Scientist: The target is a DUF192 domain-containing protein from Rhodobacterales: MGKRGSTAFIGATFATLGFAGASFAACSQDTVSVRGDFGSAQFTVAVADTIAERSLGLMFVEQMATMQGMLFVYERPQSVSFWMRNTLIPLDLVFVDETGVIRNMSAMAQPLDETPIFGGSDIQFVLEINGGLADRLGLDVGDEMQHISFGADAVWPCAPS

The starting design is a 93-residue minibinder: SFVITLYKDEDELSDEGINKLMFDVVKLAEKELGIRAPLSGLAVISSEKDGIRESSSLIPVKDADDDDDEERILEIVIRIKGNRAVIDVTLLN

A model of the two together, with the target as the first chain:
């Protein structure tokens, strides 16, 4: 369904997208959108924005639906690292700076592997999704993410709703 | 709590090197203090004061022998001057 391309609209007004600044997708707590050369994708997420929630992460989770994930939210940019302690499914880790730009990714992190994964130095958000999905969708460094938790410096701000 | 002193090459004390060292210190603290960290990842805050670079992380932990024990915080502070790193490990209430 990645469209925006799109079905039969009355074709009168492709130029009516003169609503500069309006986002097509409305933001909500449980929805992360990513856009780039591949197109766009939307994930349903749980948000981890406290020390306890981020520490637990996706530990002990035995399955997630294809487009489900977890968004880790930090109070400010800092260096972050992860491992797969107590993590039972393979994950892709997507490391995002304070403006919502993907700076680094680690694909197919393996269950129970306690080898540290360094995400980067100026990371404020981390998206974890099912392992292999980032490659299948074509996510890449430089792609832009949207979520209600991103602040005023976001490159892809939420639309007023 | 305890203190560790290490000597490292400058490239081993990059942000990535410090993050790896944080994980090593967590594993040591689990062994030495009888705790466990159900930790999926950690974040490191760094600053510099008086010529010393300070990197710190706060890690929720529990007593390794008791699943119902209160969650506590392990504080790891690494202070770096030149090639010398002093690591303070403190179990907070």
């Amino acid at each position: 369904m990645g469209k925006r391309g799109s079905t039969a609209f009355i074709g009168a007004t492709f130029a009516t997208l003169g609503f500069a600044g309006a986002s097509f997708a409305a933001c909500s707590q449980d929805t992360v959108s990513v856009r780039g050369d591949f197109g766009s994708a939307q994930f349903t997420v749980a948000v981890a924005d406290t020390i306890a929630e981020r520490s637990l992460g996706l530990m002990f989770v035995e399955q997630m639906a294809t487009m489900q994930g977890m968004l880790f939210v930090y109070e400010r940019p800092q260096s972050v690292s992860f491992w797969m302690r107590n993590t039972l499914i393979p994950l892709d880790l997507v490391f995002v700076d304070e403006t919502g730009v993907i700076r680094n990714m680690s694909a197919m992190a393996q269950p129970l592997d306690e080898t540290p994964i360094f995400g980067g130095s100026d990371i404020q958000f981390v998206l974890e999704i099912n392992g292999g999905l980032a490659d299948r969708l074509g996510l890449d460094v430089g792609d832009e993410m949207q979520h209600i938790s991103f602040g005023a410096d976001a490159v892809w701000p939420c639309a007023p709703s | 709590s305890f203190v560790i002193t290490l000597y490292k090459d400058e490239d081993e004390l990059s942000d990535e090197g410090i993050n790896k060292l944080m994980f090593d210190v967590v594993k040591l603290a689990e062994k030495e203090l009888g705790i466990r960290a159900p930790l999926s990842g950690l974040a490191v805050i760094s600053s510099e004061k008086d010529g010393i670079r300070e990197s710190s992380s706060l890690i929720p932990v529990k007593d390794a022998d008791d699943d119902d024990d209160e969650e506590r915080i392990l504080e790891i502070v690494i202070r770096i001057k030149g090639n010398r790193a002093v690591i303070d490990v403190t179990l907070l209430n």

Where do they meet?

Colleague: The structures are modeled, so every effect on binding is a prediction, not a measurement. The binder's second strand pairs with the target's backbone at Ser79 and Ser81. Its first helix covers the target's Trp83, Pro116 and Phe118, while binder Lys27 and Glu30 form salt bridges with target Glu114 and Arg85. A binder loop carrying Ser40 links the backbones of target Ser55 and Trp83.

Scientist: What happens with binder mutations F23H, L39T, G41Q and K62R?

Colleague: Predicted binding is about the same, so the starting design remains the current lead. His23 trades phenylalanine's contact with target Phe82 for a hydrogen bond to Ser81. Thr39 and Gln41 add hydrogen bonds to target Ser55 and Tyr74, while position 62 still makes no lasting contact. Binder Asn19 loses its bond to target Ser79, perhaps offsetting the gains.

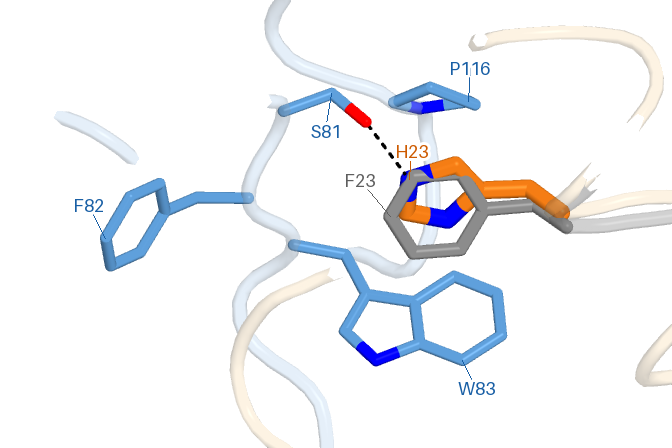
F23H is shown with the old side chain gray, the new one orange, and target Ser81, Phe82, Trp83 and Pro116 blue. In every panel, a dashed line is a polar contact in that particular model; the text counts only contacts that most of the models share.

Scientist: How about E16Q, E30R, A37S and S40G?

Colleague: This mutant is far less likely to bind, by the model, and has no reliable placement. Arg30 may repel target Arg85, which glutamate attracts, and Gly40 removes the hydroxyl that bonds to the target's backbone at Arg54 and Ser55.

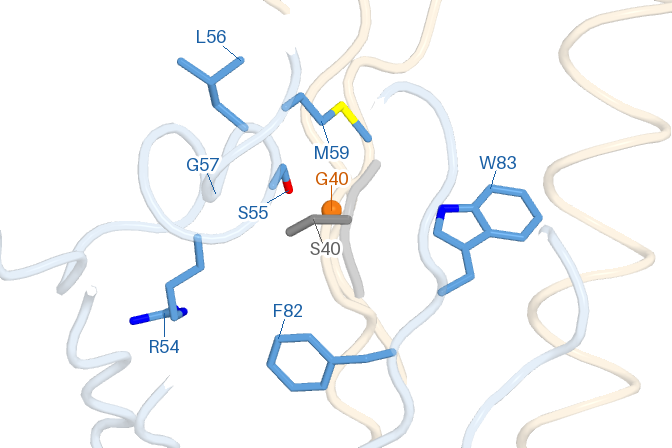
S40G is shown near target Arg54, Ser55, Met59 and Trp83.

Scientist: And F23H, L39T and S40R?

Colleague: Predicted binding hardly changes, and the current lead stays. Arg40 reaches further than serine, forming a salt bridge with target Glu128 and a hydrogen bond to Thr87. However, binder Pro38 and Pro60 lose their contacts with target Ser55, which may cancel the benefit.

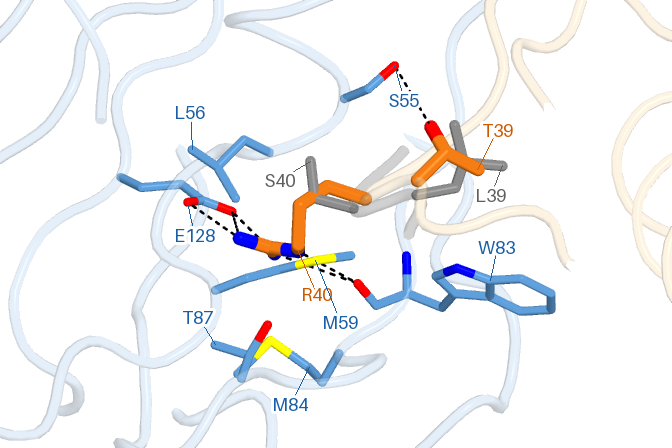
S40R and L39T appear with target Ser55, Trp83, Thr87 and Glu128.

Scientist: What about E16I in the helix, with V44H and I45W in the second strand?

Colleague: Predicted binding is much weaker. Ile16 still touches target Phe118, His44 keeps the strand pairing, and Trp45, like isoleucine, only grazes target Arg76 and Gln78. Binder Asn19 loses its bond to target Ser79, but the contacts don't explain so large a drop.

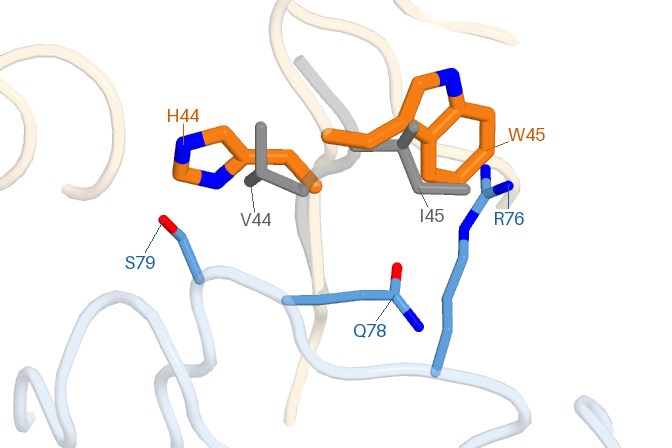
V44H and I45W are drawn beside target Arg76, Gln78 and Ser79.

Scientist: What do K27E, E30R, P38R and L42A do?

Colleague: They make binding far less likely, by the model, leaving no trustworthy complex. The charges at binder positions 27 and 30 both reverse, plausibly turning attraction to target Glu114 and Arg85 into repulsion, though the other mutations may contribute.

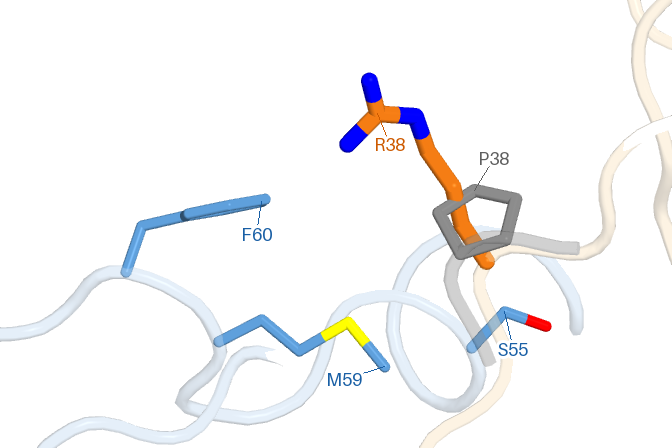
P38R is shown with target Ser55, Met59 and Phe60.

Scientist: Suppose the mutations are D15F, N19F and S40W.

Colleague: Expected binding is much weaker, and the binder's position is uncertain. Asp15, Asn19 and Ser40 all make side-chain hydrogen bonds to the target, so large aromatic replacements may sacrifice those bonds and crowd the interface.

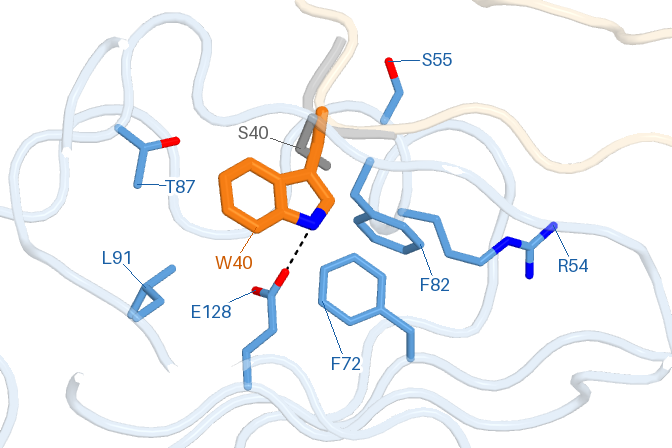
S40W appears among target Phe72, Phe82, Leu91 and Glu128.

Scientist: And D15Y, E16L, F23H and S40N?

Colleague: By the model, binding is far less likely, with no dependable arrangement to inspect. F23H is tolerated in earlier mutants, so suspicion falls on replacing the binder's acidic residues beside target Phe118, or its loop serine.

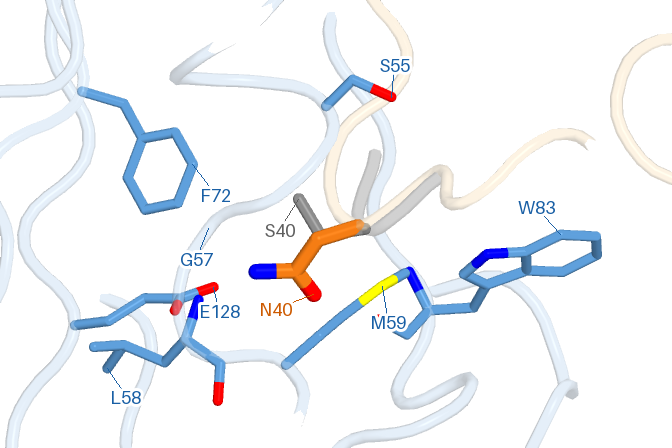
S40N is drawn with target Ser55, Met59, Trp83 and Glu128.

Scientist: How does the helix take E16Y, F23Y and E30S?

Colleague: Predicted binding becomes much weaker. Tyr16 still meets target Phe118, and Tyr23 still meets target Trp83 and Pro116. But Ser30 gives up the salt bridge to target Arg85, and binder Lys27 loses its own to target Glu114. Those lost charge pairs are a plausible cause.

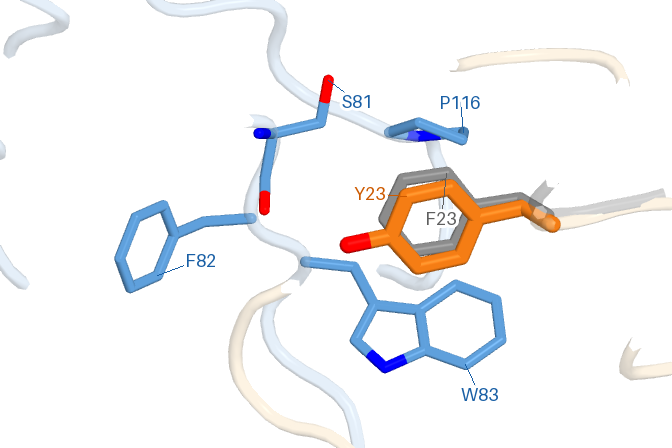
F23Y is shown beside target Ser81, Trp83 and Pro116.

Scientist: What about N19H, S40R and P60L?

Colleague: Predicted binding is stronger, and this mutant becomes the current lead. His19 keeps asparagine's hydrogen bonds to target Ser79 and Ser81 while adding packing against Ser79 and Val80. Arg40 again reaches target Thr87 and Glu128. In the third strand, Leu60 touches target Ala52 instead of Ile51 and Ser55. S40R brings no net gain in its earlier combination, so it cannot take sole credit.

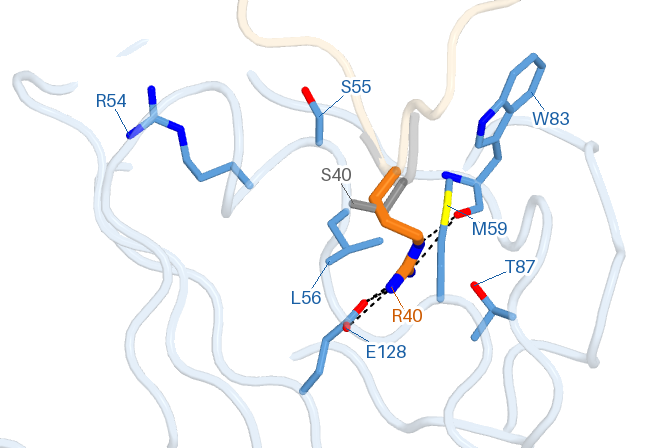
S40R appears with target Ser55, Met59, Thr87 and Glu128.

Scientist: From there, what do Y7D, G41Q and I45D do?

Colleague: Predicted binding stays roughly level, so they aren't kept. Gln41 fills space that glycine leaves beside target Arg54, Phe72, Tyr74 and Phe82. Asp45 gains a salt bridge to target Arg76 and a hydrogen bond to Gln78. Position 7 has no stable contact either way, and binder Arg40 loses contact with target Phe82. Why the additions yield no gain is unclear.

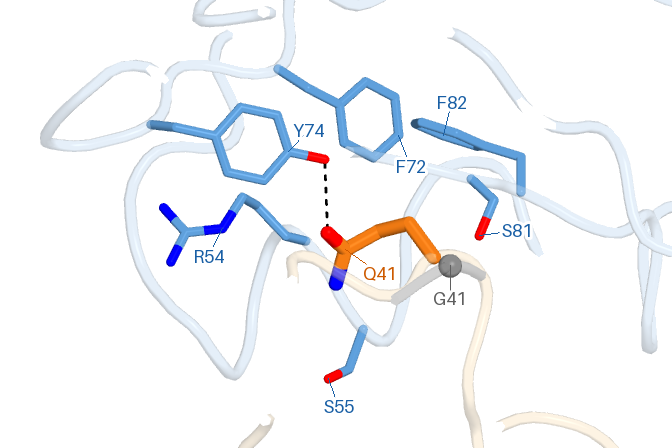
G41Q is drawn among target Arg54, Phe72, Tyr74 and Phe82.

Scientist: And H19S, F23L and V44Q?

Colleague: That mutant is less likely to bind, by the model. Ser19 loses histidine's contacts with target Ser79 and Val80, and Leu23 loses phenylalanine's with target Ser81 and Phe82. Gln44 preserves the strand pairing, so thinner coverage by the helix may be responsible.

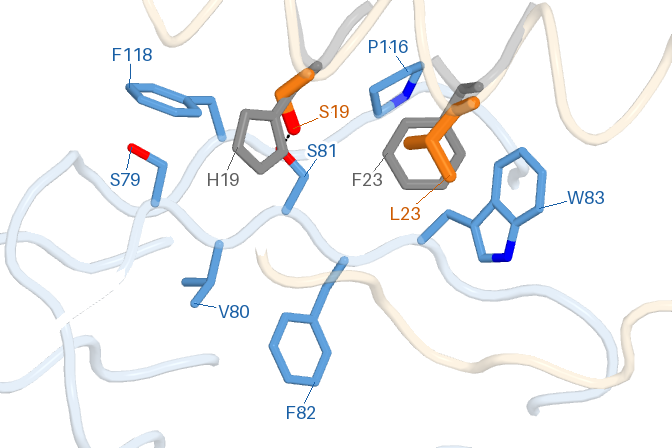
H19S and F23L are shown with target Ser79, Ser81, Trp83 and Phe118.

Scientist: What comes of E16D, F23M, L39A and L60N?

Colleague: Much weaker predicted binding. Met23 lacks phenylalanine's contact with target Phe82, but the other mutated positions keep their partners. The contacts leave the size of this loss unexplained.

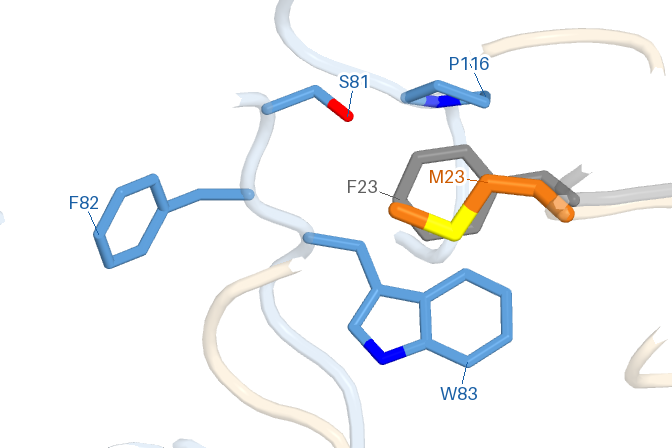
F23M appears beside target Ser81, Phe82, Trp83 and Pro116.

Scientist: How about D15L, H19V, P38K and R40N?

Colleague: The model makes binding far less likely. Asn40 keeps the backbone pairing but lacks arginine's links to target Thr87 and Glu128. Leu15 and Val19 cannot make the side-chain hydrogen bonds to target Ser121, Ser79 and Ser81. These polar losses probably add up.

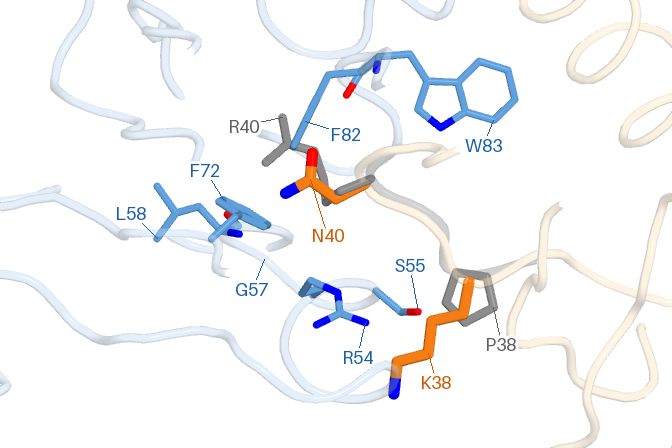
R40N and P38K are drawn with target Ser55, Gly57, Phe82 and Trp83.

Scientist: And D15S, F23H and R40E?

Colleague: Binding is predicted to be weaker. Glu40 puts a negative charge near target Glu128, probably replacing arginine's attraction with repulsion. Ser15 also loses aspartate's hydrogen bond to target Ser121.

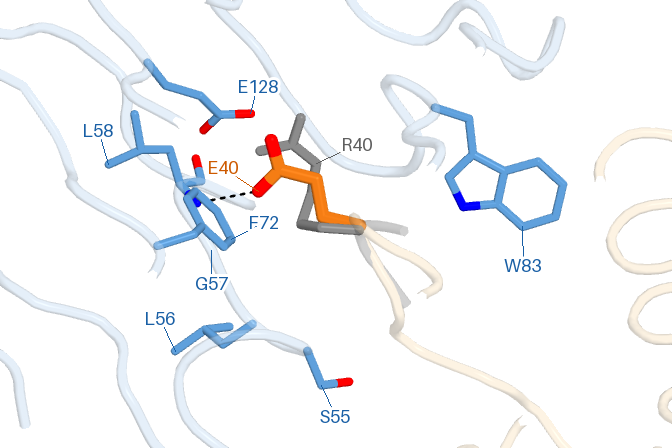
R40E is shown near target Ser55, Leu58, Trp83 and Glu128.

Scientist: What happens with F23I, E30M, P38R and R40S?

Colleague: Predicted binding is far weaker, and no convincing bound structure emerges. Met30 and Ser40 lack the charges that pair with target Arg85 and Glu128, a possible explanation, though neither mutation is isolated.

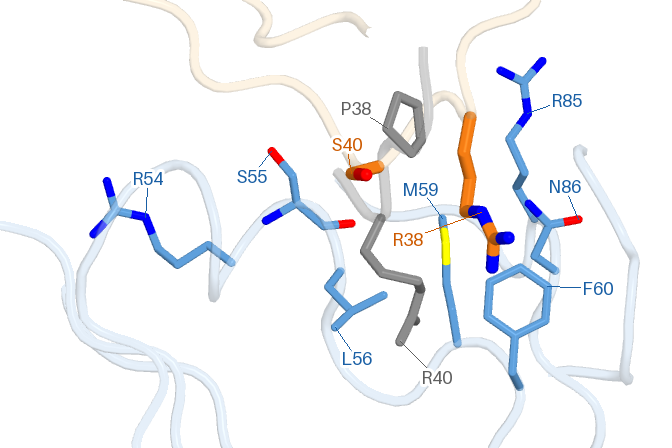
R40S and P38R are laid onto the earlier design's pose, near target Ser55, Met59 and Arg85.

Scientist: What about E16R, E30D and L60Q?

Colleague: Binding is less likely, by the model. The new residues keep their respective target partners, Phe118, Arg85 and Ala52, while target Glu114 switches its salt bridge from binder Lys27 to Arg36. That swap doesn't clearly explain the decline.

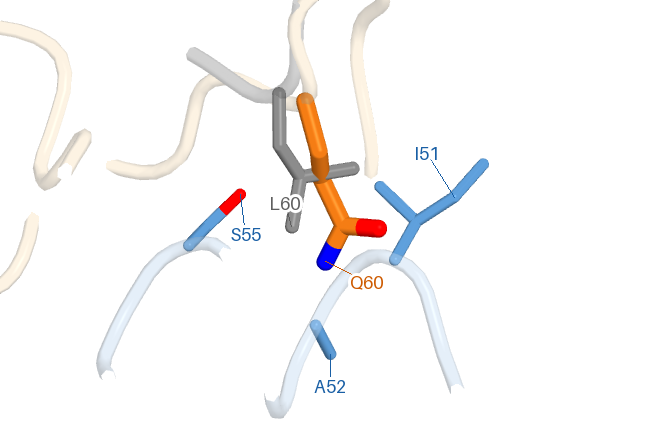
L60Q appears with target Ile51, Ala52 and Ser55.

Scientist: And F23H, L39T, G41Q and I45D?

Colleague: This mutant has stronger predicted binding and becomes the current lead. His23, Thr39 and Gln41 add hydrogen bonds to target Ser81, Ser55 and Tyr74, respectively, which the old residues have no polar side chain to make. Asp45 engages target Arg76 and Gln78, which isoleucine only brushes. Each mutation appears earlier in a mutant with no net gain, so the benefit may depend on the combination.

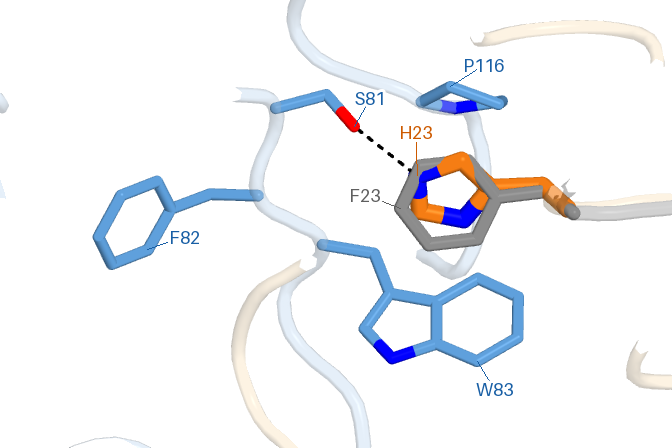
F23H is drawn beside target Ser81, Phe82, Trp83 and Pro116.

Scientist: What do K27E, R40I and L58R do?

Colleague: They weaken predicted binding and aren't kept. Glu27 brings a like charge near target Glu114, where lysine forms a salt bridge. Ile40 gains contact with target Gly57 and Phe72 but gives up Thr87 and Glu128. Binder position 58 still only skims target Ile51, so the charge changes at 27 and 40 seem likelier causes.

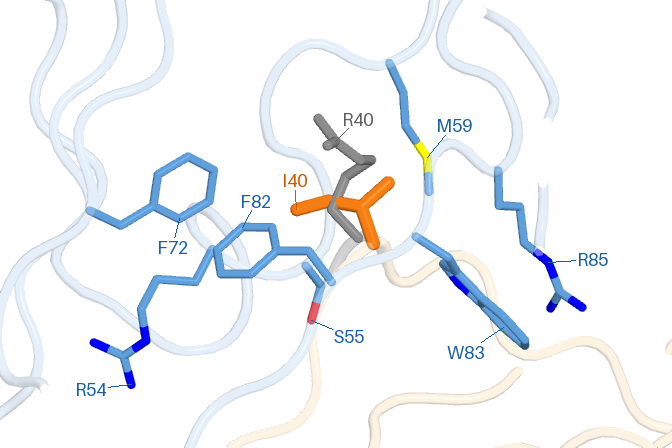
R40I is shown among target Met59, Phe72, Phe82 and Trp83.

Scientist: Which design comes out best overall?

Colleague: The one carrying N19H, S40R and P60L, plus F23H, L39T, G41Q and I45D. Its predicted binding is stronger than the starting design's, and its interface is modeled with confidence: SFVITLYKDEDELSDEGIHKLMHDVVKLAEKELGIRAPTRQLAVDSSEKDGIRESSSLILVKDADDDDDEERILEIVIRIKGNRAVIDVTLLN

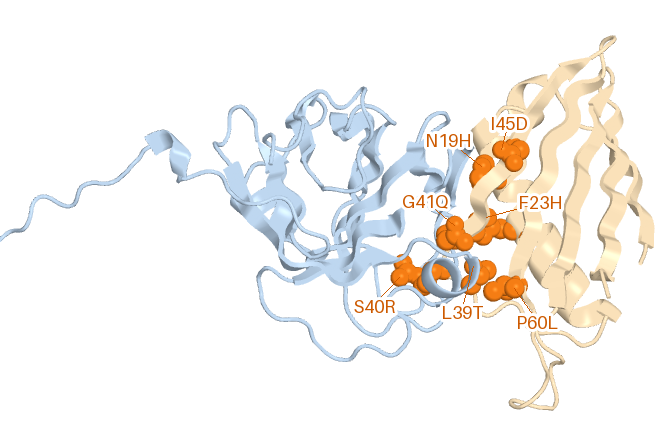
The final complex shows the target pale blue and the binder pale orange, with side chains that differ from the start as orange spheres.

Scientist: So what does this target want from a binder?

Colleague: The predictions favor backbone pairing surrounded by matched charges and hydrogen bonds. Binder Leu42 and Val44 pair with target Ser81 and Ser79, while the loop holds target Ser55 and Trp83. Binder Lys27, Glu30, Arg40 and Asp45 complement target Glu114, Arg85, Glu128 and Arg76, respectively.

They also favor side chains that both pack and hydrogen-bond: histidines at 19 and 23 over the target's strand, Asp15 by its Phe118 and Ser121, Thr39 by its Ser55, and Gln41 by its Tyr74.

They disfavor mutants that reverse the charge at binder positions 27, 30 or 40, replace Asp15 or Glu16, or put a small or nonpolar residue at 19. Because the mutations always come in groups, each preference for a single position remains an inference.